# Fitting a nanobody to the helix and strand of a MADS-box protein

How does one binder satisfy greasy side chains, charged groups and an exposed backbone at once? That is the problem posed by this MADS-box domain-containing protein from seed plants, where a helix lies beside a β-strand. All binding outcomes here, like the structures behind them, come from computation rather than measurement.

The target sequence: MGRGRVELKRIENKINRQVTFSKRRNGLLKKAYELSVLCDAEVALIIFSSRGKLYEFGSAGTTKTLERYQHCCYNAQDSNGALSETQSWYQEMSKLKAKFEALQRTQRSTSRL

The starting nanobody: QVQLQESGGGLVQAGSSLRLACAATGSISSIFVMGWYRQAPGKQRGMVAIIFADGTTNYADSVKGRFTISRDNAKNTVYLQMNSLKPEDTATYYCHAFALVRRGSGDRTEQYWGQGTQVTVSS

Predicted complex (target, then binder):
Amino acid sequence: MGRGRVELKRIENKINRQVTFSKRRNGLLKKAYELSVLCDAEVALIIFSSRGKLYEFGSAGTTKTLERYQHCCYNAQDSNGALSETQSWYQEMSKLKAKFEALQRTQRSTSRL
Amino acid sequence: QVQLQESGGGLVQAGSSLRLACAATGSISSIFVMGWYRQAPGKQRGMVAIIFADGTTNYADSVKGRFTISRDNAKNTVYLQMNSLKPEDTATYYCHAFALVRRGSGDRTEQYWGQGTQVTVSS
Repeated sequence: MGRGRVELKRIENKINRQVTFSKRRNGLLKKAYELSVLCDAEVALIIFSSRGKLYEFGSAGTTKTLERYQHCCYNAQDSNGALSETQSWYQEMSKLKAKFEALQRTQRSTSRL
Repeated sequence: QVQLQESGGGLVQAGSSLRLACAATGSISSIFVMGWYRQAPGKQRGMVAIIFADGTTNYADSVKGRFTISRDNAKNTVYLQMNSLKPEDTATYYCHAFALVRRGSGDRTEQYWGQGTQVTVSS
């Protein structure tokens, strides 16, 4: 069964936008989780709301999946220099993430399972 | 932080029934899915049944029609009714939950696992 007539329009009322966002986000989280467990997919879902709030889901951990994505992007080669600037940003992000994870590992080793 | 406690496992004969329970405690208001996974010796841990906060369920094909997952929101407890048990259902059964946890200005999903309860089905 296909959807009935759906017209996606900008939500004018602030309260209605908040309710719609929460419902749509929860639906995405549910589908992402279902995809990961029913199809063995590695999924990361990252959402920033219009107010800048972060919502995230990672079936294998968001950091792990982002690293896998970065490796795919880093290994992709472009015929010009455009990738060097993008690669620089990814390299900087990877360095910061490694430092953050190292600090978290120190914290986790004192509160292991 | 969420803690999960399983109960109800044991040794039963093929064709028998068992009911597993998983009680969630702690920061439980944001659990959006709970469920059961199982791991037999030498196999990978696999999904058995899950239930979302809206009551929607999913089952592994191998248990459809035999197992039923249900949720008591007042007790923050998820149940797995296992009917017509087979020797191949022998495994450690783990309770699992995903929760949205407030982290700074946003929400992050976190996973929680129980310690597991053994189910052994003899032929």

Numbering runs sequentially along each chain, not by an antibody scheme. Every replacement is in the binder, and each variant is compared with the current lead, initially the starting nanobody.

## The helix face and the CDR3 loop

Should we expect p.Val33Gln, in CDR1, to boost binding? No, a decline is predicted. Valine packs against target Tyr33, whereas the glutamine variant finds no reliable pose. A longer, polar side chain probably suits this aromatic contact poorly.

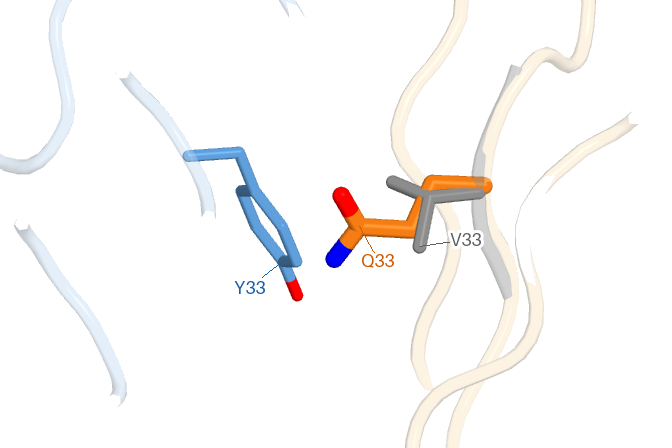
p.Val33Gln overlaid on the earlier pose beside target Tyr33, with the old side chain gray, the new one orange and the target blue. Dashes in these pictures mark polar contacts in a single prediction; the discussion ignores those that don't recur across predictions.

Does the CDR3 variant p.Ser105Gly outperform the current lead? No, they are predicted to bind alike, so the lead stays. Serine only grazes target Lys53 and Leu54, and glycine grazes Lys53, leaving little to lose.

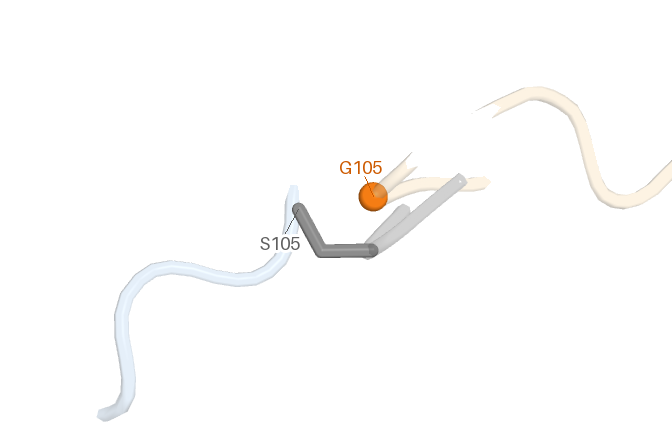
p.Ser105Gly, with no target residue near enough to draw.

Could p.Phe98Leu, also in CDR3, give the target a stronger partner? Yes, a stronger one is predicted, and it becomes the lead. Leucine keeps phenylalanine's packing against target Tyr33 and Phe57. Binder Phe32 gains contact with target Asn26, Leu29 and Lys30, although binder Gln111 loses its hydrogen bond to the target's Ser59 backbone. The smaller side chain may let the binder settle closer to the helix.

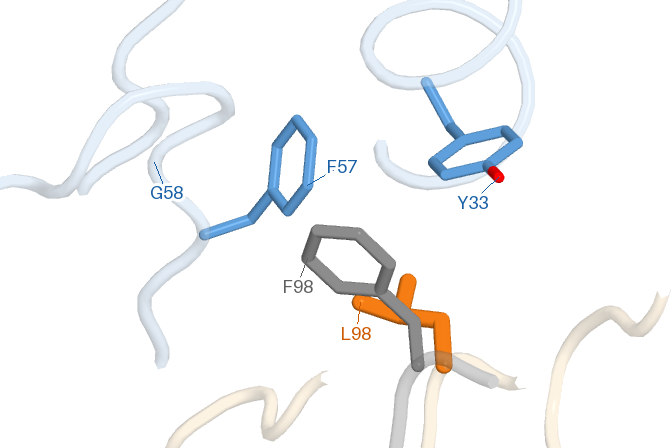
p.Phe98Leu with target Tyr33, Phe57 and Gly58.

Would p.Phe52Leu and p.Asp54Phe in CDR2, plus p.Gly106Pro in CDR3, strengthen the grip? No, the modelled grip weakens greatly, and no dependable pose emerges. In the lead, Phe52 rests on target Lys30, Tyr33 and Glu34, Asp54 forms a salt bridge with Lys30, and Gly106 skims target Leu54. Lost packing, lost charge or a stiffened loop could each be responsible.

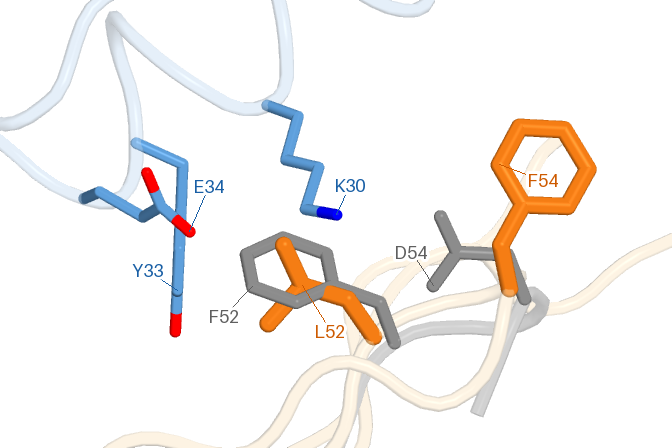
p.Phe52Leu and p.Asp54Phe overlaid on the earlier pose, with target Lys30, Tyr33 and Glu34.

What does p.Leu100Trp in CDR3 do to binding? It strengthens predicted binding and is carried forward. Leucine reaches only target Leu29, while tryptophan also covers Arg25 and Tyr55. Its broad ring seems well suited to spanning helix and strand.

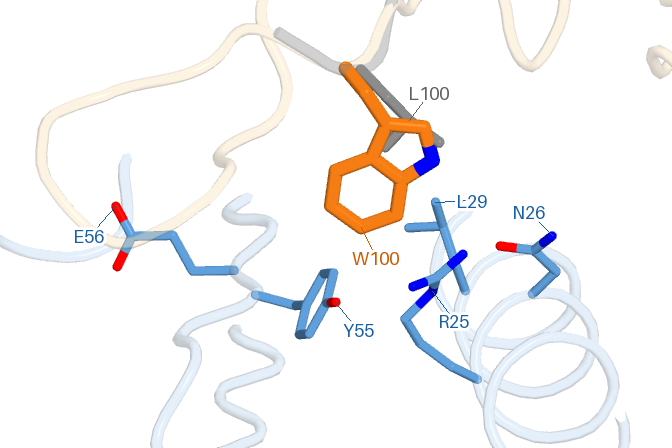
p.Leu100Trp with target Arg25, Asn26, Leu29, Tyr55 and Glu56.

## Along the strand edge

Is the CDR3 pair p.Ser105Tyr and p.Thr109Ala expected to enhance or reduce affinity? It is expected to enhance it, and both replacements join the lead. Tyrosine, like serine, only brushes target Lys53 and Leu54. Alanine gives up threonine's side-chain hydrogen bond to the target's Glu56 backbone, but keeps the backbone pairing there and the packing on Leu29 and Phe57. Binder Trp100 gains a hydrogen bond to target Asn26. Neither replacement can be credited alone.

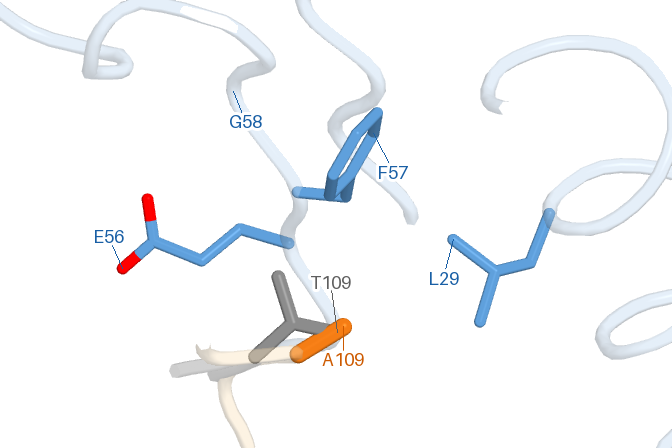
p.Thr109Ala with target Leu29, Glu56, Phe57 and Gly58.

Should we expect a boost from p.Gln111His in CDR3? No, predicted binding is about the same, and glutamine stays. In this lead, glutamine again hydrogen-bonds to the target's Ser59 backbone. Histidine bonds to the Gly58 backbone instead and leans on Ser59, while binder Ala109 loses target Leu29. The trade looks roughly even.

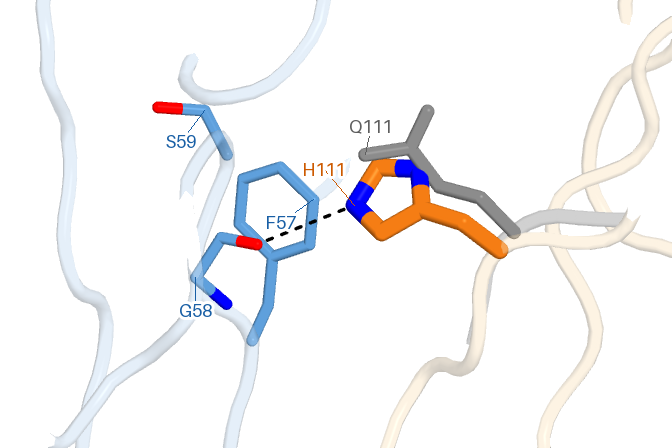
p.Gln111His with target Phe57, Gly58 and Ser59.

Does combining p.Asn58Lys in CDR2 with p.Arg102Trp and p.Ala109Arg in CDR3 outperform the lead? No, it underperforms badly in the prediction, with no trustworthy pose. Asn58 had packed on target Leu38, Arg102 had no lasting contact, and Ala109 sat against target Leu29 and Phe57 while pairing with Glu56. Forcing arginine into that greasy spot is a plausible, unisolated cause.

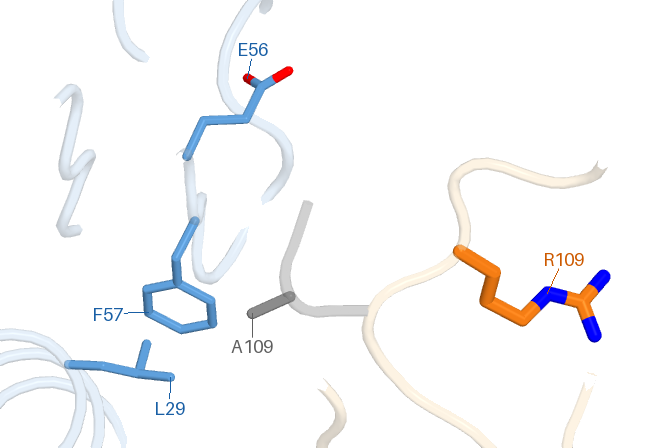
p.Ala109Arg overlaid on the earlier pose, with target Leu29, Glu56 and Phe57.

## Where CDR1 and CDR3 meet the target

Do p.Phe32Gln in CDR1, with p.Gly104Pro and p.Gln111His in CDR3, make a stronger partner? No, an equivalent one is predicted, and none is kept. Gln32 retains target Leu29 but loses Asn26 and Lys30. Position 104 has no stable contact either way, and His111 gives up the backbone bond to target Ser59. A salt bridge gained between binder Arg108 and target Glu56 may offset these losses.

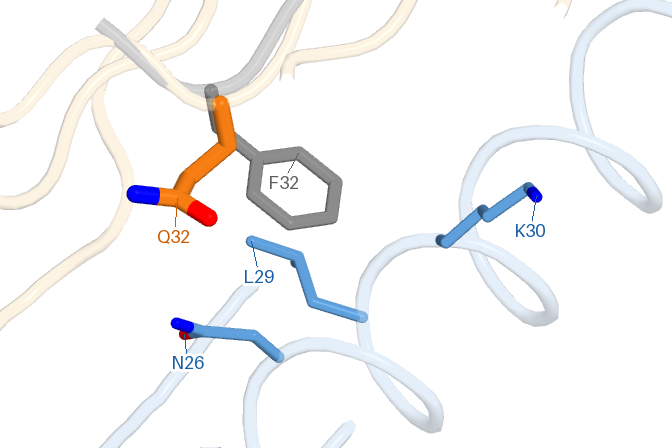
p.Phe32Gln with target Asn26, Leu29 and Lys30.

Would p.Phe32Tyr, with the CDR3 replacements p.His96Ile and p.Trp100Leu, tighten the grip? No, the predicted grip is far weaker. Tyr32 loses target Lys30, Ile96 cannot make histidine's hydrogen bond to target Tyr33, and Leu100 holds none of tryptophan's contacts. Binder Gln111 shifts from target Ser59 to Tyr33. Removing tryptophan probably contributes, given its earlier benefit, but the other replacements may too.

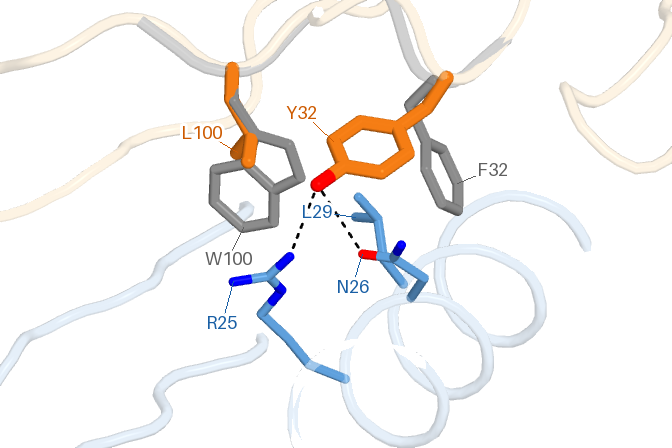
p.Phe32Tyr and p.Trp100Leu with target Arg25, Asn26 and Leu29, the old binder overlaid on the new pose.

What happens with p.Phe32Gln plus p.Asp107Ala and p.Arg108Thr in CDR3? Computed binding strengthens, and all three enter the lead. Gln32 again keeps only target Leu29. Ala107 sacrifices aspartate's salt bridge to target Lys53, yet preserves backbone pairing with Leu54 and Glu56 and packing on Tyr55. Thr108 packs on target Glu56, as arginine did, and adds a hydrogen bond. Threonine's liking for strands may help, though its contribution is not isolated.

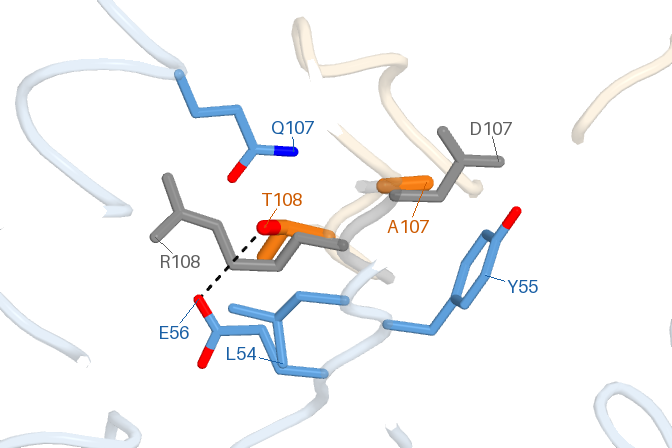
p.Asp107Ala and p.Arg108Thr with target Leu54, Tyr55, Glu56 and Gln107, the old binder overlaid on the new pose.

Is p.Leu98Tyr expected to raise or lower affinity? It is expected to lower it, so leucine stays. Leucine now touches target Leu29, Tyr33 and Phe57. Tyrosine loses Leu29, and binder Gln111 loses its bond to target Ser59. With phenylalanine also behind leucine, an aromatic ring seems a poorer fit here.

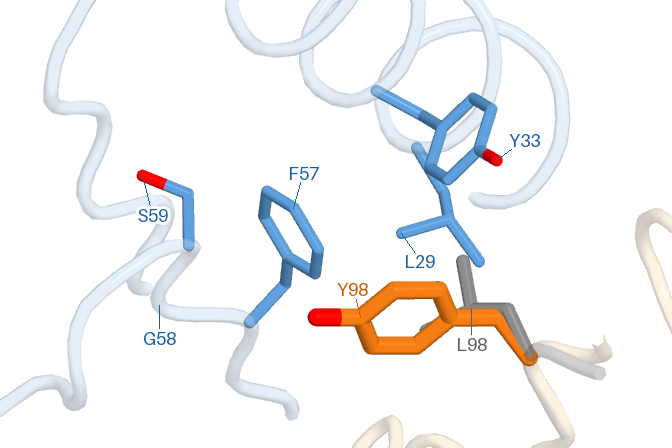
p.Leu98Tyr with target Leu29, Tyr33, Phe57, Gly58 and Ser59.

## The CDR3 tip and CDR2

Should we expect p.Tyr105Arg with p.Thr108Ser to improve binding? No, little change is predicted, and the lead stands. Tyr105 now pairs with the target's Leu54 backbone and packs on Leu54 and Leu103, whereas arginine merely skims Arg51, Gly52 and Lys53. Ser108 loses threonine's hydrogen bond and packing at target Glu56. The contacts do not explain why this costs so little.

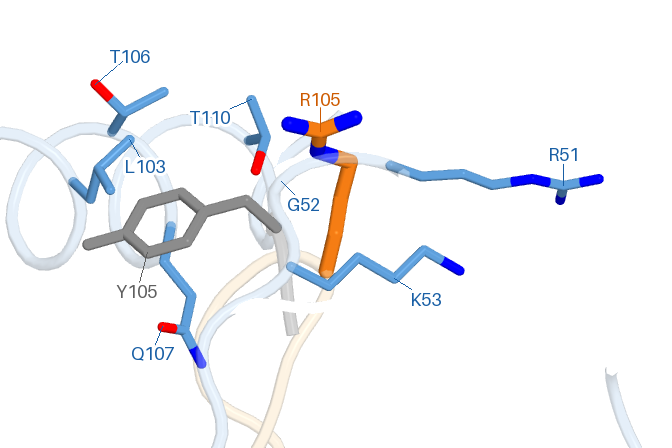
p.Tyr105Arg with target Arg51, Gly52, Lys53 and Leu103 among the residues drawn.

Does p.Tyr105Ser outperform the lead? No, the two are modelled as alike, and tyrosine remains. Serine drops the contacts with target Leu54 and Leu103 and just brushes Lys53. Tyrosine therefore seems dispensable, hinting that its earlier shared gain owed more to Ala109, albeit in a different background.

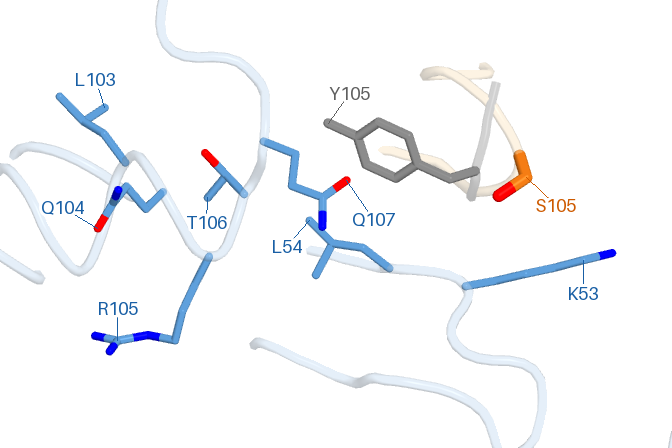
p.Tyr105Ser with target Lys53, Leu54, Leu103 and their neighbors.

Might p.Asn58Val give the target a stronger partner? No, the prediction is an equivalent one, so asparagine stays. Both residues pack against target Leu38, and a greasier side chain apparently adds little.

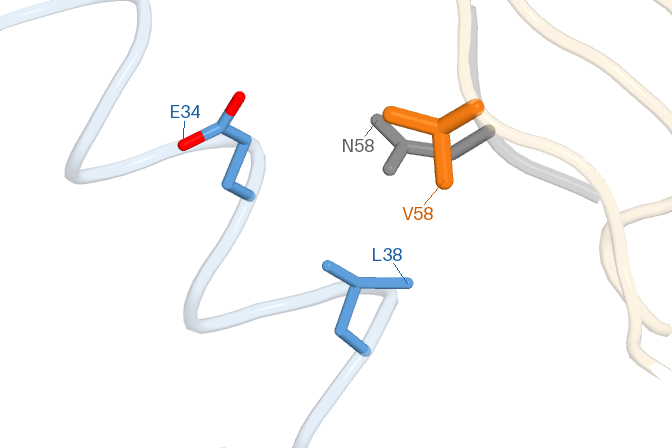
p.Asn58Val with target Glu34 and Leu38.

Would p.Tyr105Gly strengthen the grip? No, predicted binding stays roughly where it was, as does the lead. Glycine trades tyrosine's hold on target Leu54 and Leu103 for glancing contact with Lys53 and Tyr55. This position appears to need no side chain at all.

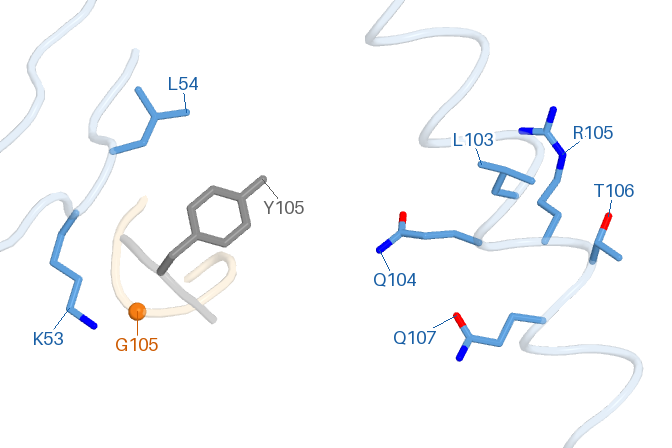
p.Tyr105Gly with target Lys53, Leu54, Leu103 and their neighbors.

What do p.Phe52Leu and p.Gly104Asn do to binding? They weaken it in the model and are dropped. Leu52 keeps target Lys30 but loses Tyr33 and Glu34, while binder Asp54 and Thr56 lose their salt bridge and hydrogen bond to Lys30. Where glycine made only passing contact, Asn104 gains a backbone hydrogen bond with target Lys53 and packs on Thr110. Binder Asn58 also bonds to target Glu34. The losses cluster in CDR2, suggesting, without proving, that the missing ring is responsible.

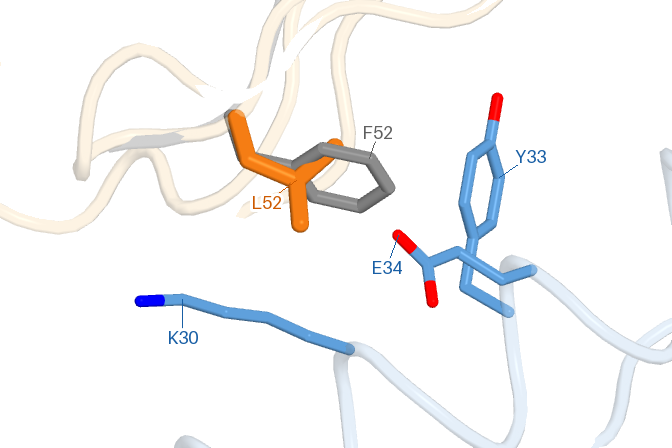
p.Phe52Leu with target Lys30, Tyr33 and Glu34.

## What this target wants

The best design carries p.Phe32Gln, p.Phe98Leu, p.Leu100Trp, p.Ser105Tyr, p.Asp107Ala, p.Arg108Thr and p.Thr109Ala. It has a confidently modelled interface and is predicted to bind far better than the start.

Its sequence: QVQLQESGGGLVQAGSSLRLACAATGSISSIQVMGWYRQAPGKQRGMVAIIFADGTTNYADSVKGRFTISRDNAKNTVYLQMNSLKPEDTATYYCHALAWVRRGYGATAEQYWGQGTQVTVSS

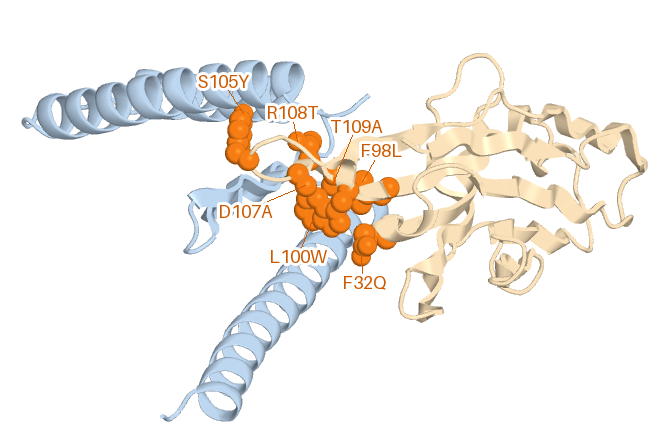
The final complex, target pale blue and binder pale orange, with side chains that differ from the start as orange spheres.

On the helix, the predictions favor surrounding target Tyr33 with nonpolar binder side chains (Val33, Ile50, Phe52 and Leu98) and hydrogen-bonding ones (Tyr37 and His96). Binder Asp54 and Thr56 supply polar partners for target Lys30, and the large ring of Trp100 spans target Arg25, Leu29 and Tyr55.

Along the strand, they favor backbone pairing with target Leu54 and Glu56, for which alanines at binder positions 107 and 109 suffice. Binder positions 58, 105 and 111 tolerate some variety.

They disfavor glutamine at binder position 33 and aromatic rings at 98. Less certainly, because these were tried only in combinations, avoid shrinking Phe52, removing the polar groups of Asp54 or His96, or putting a bulky charge at 109.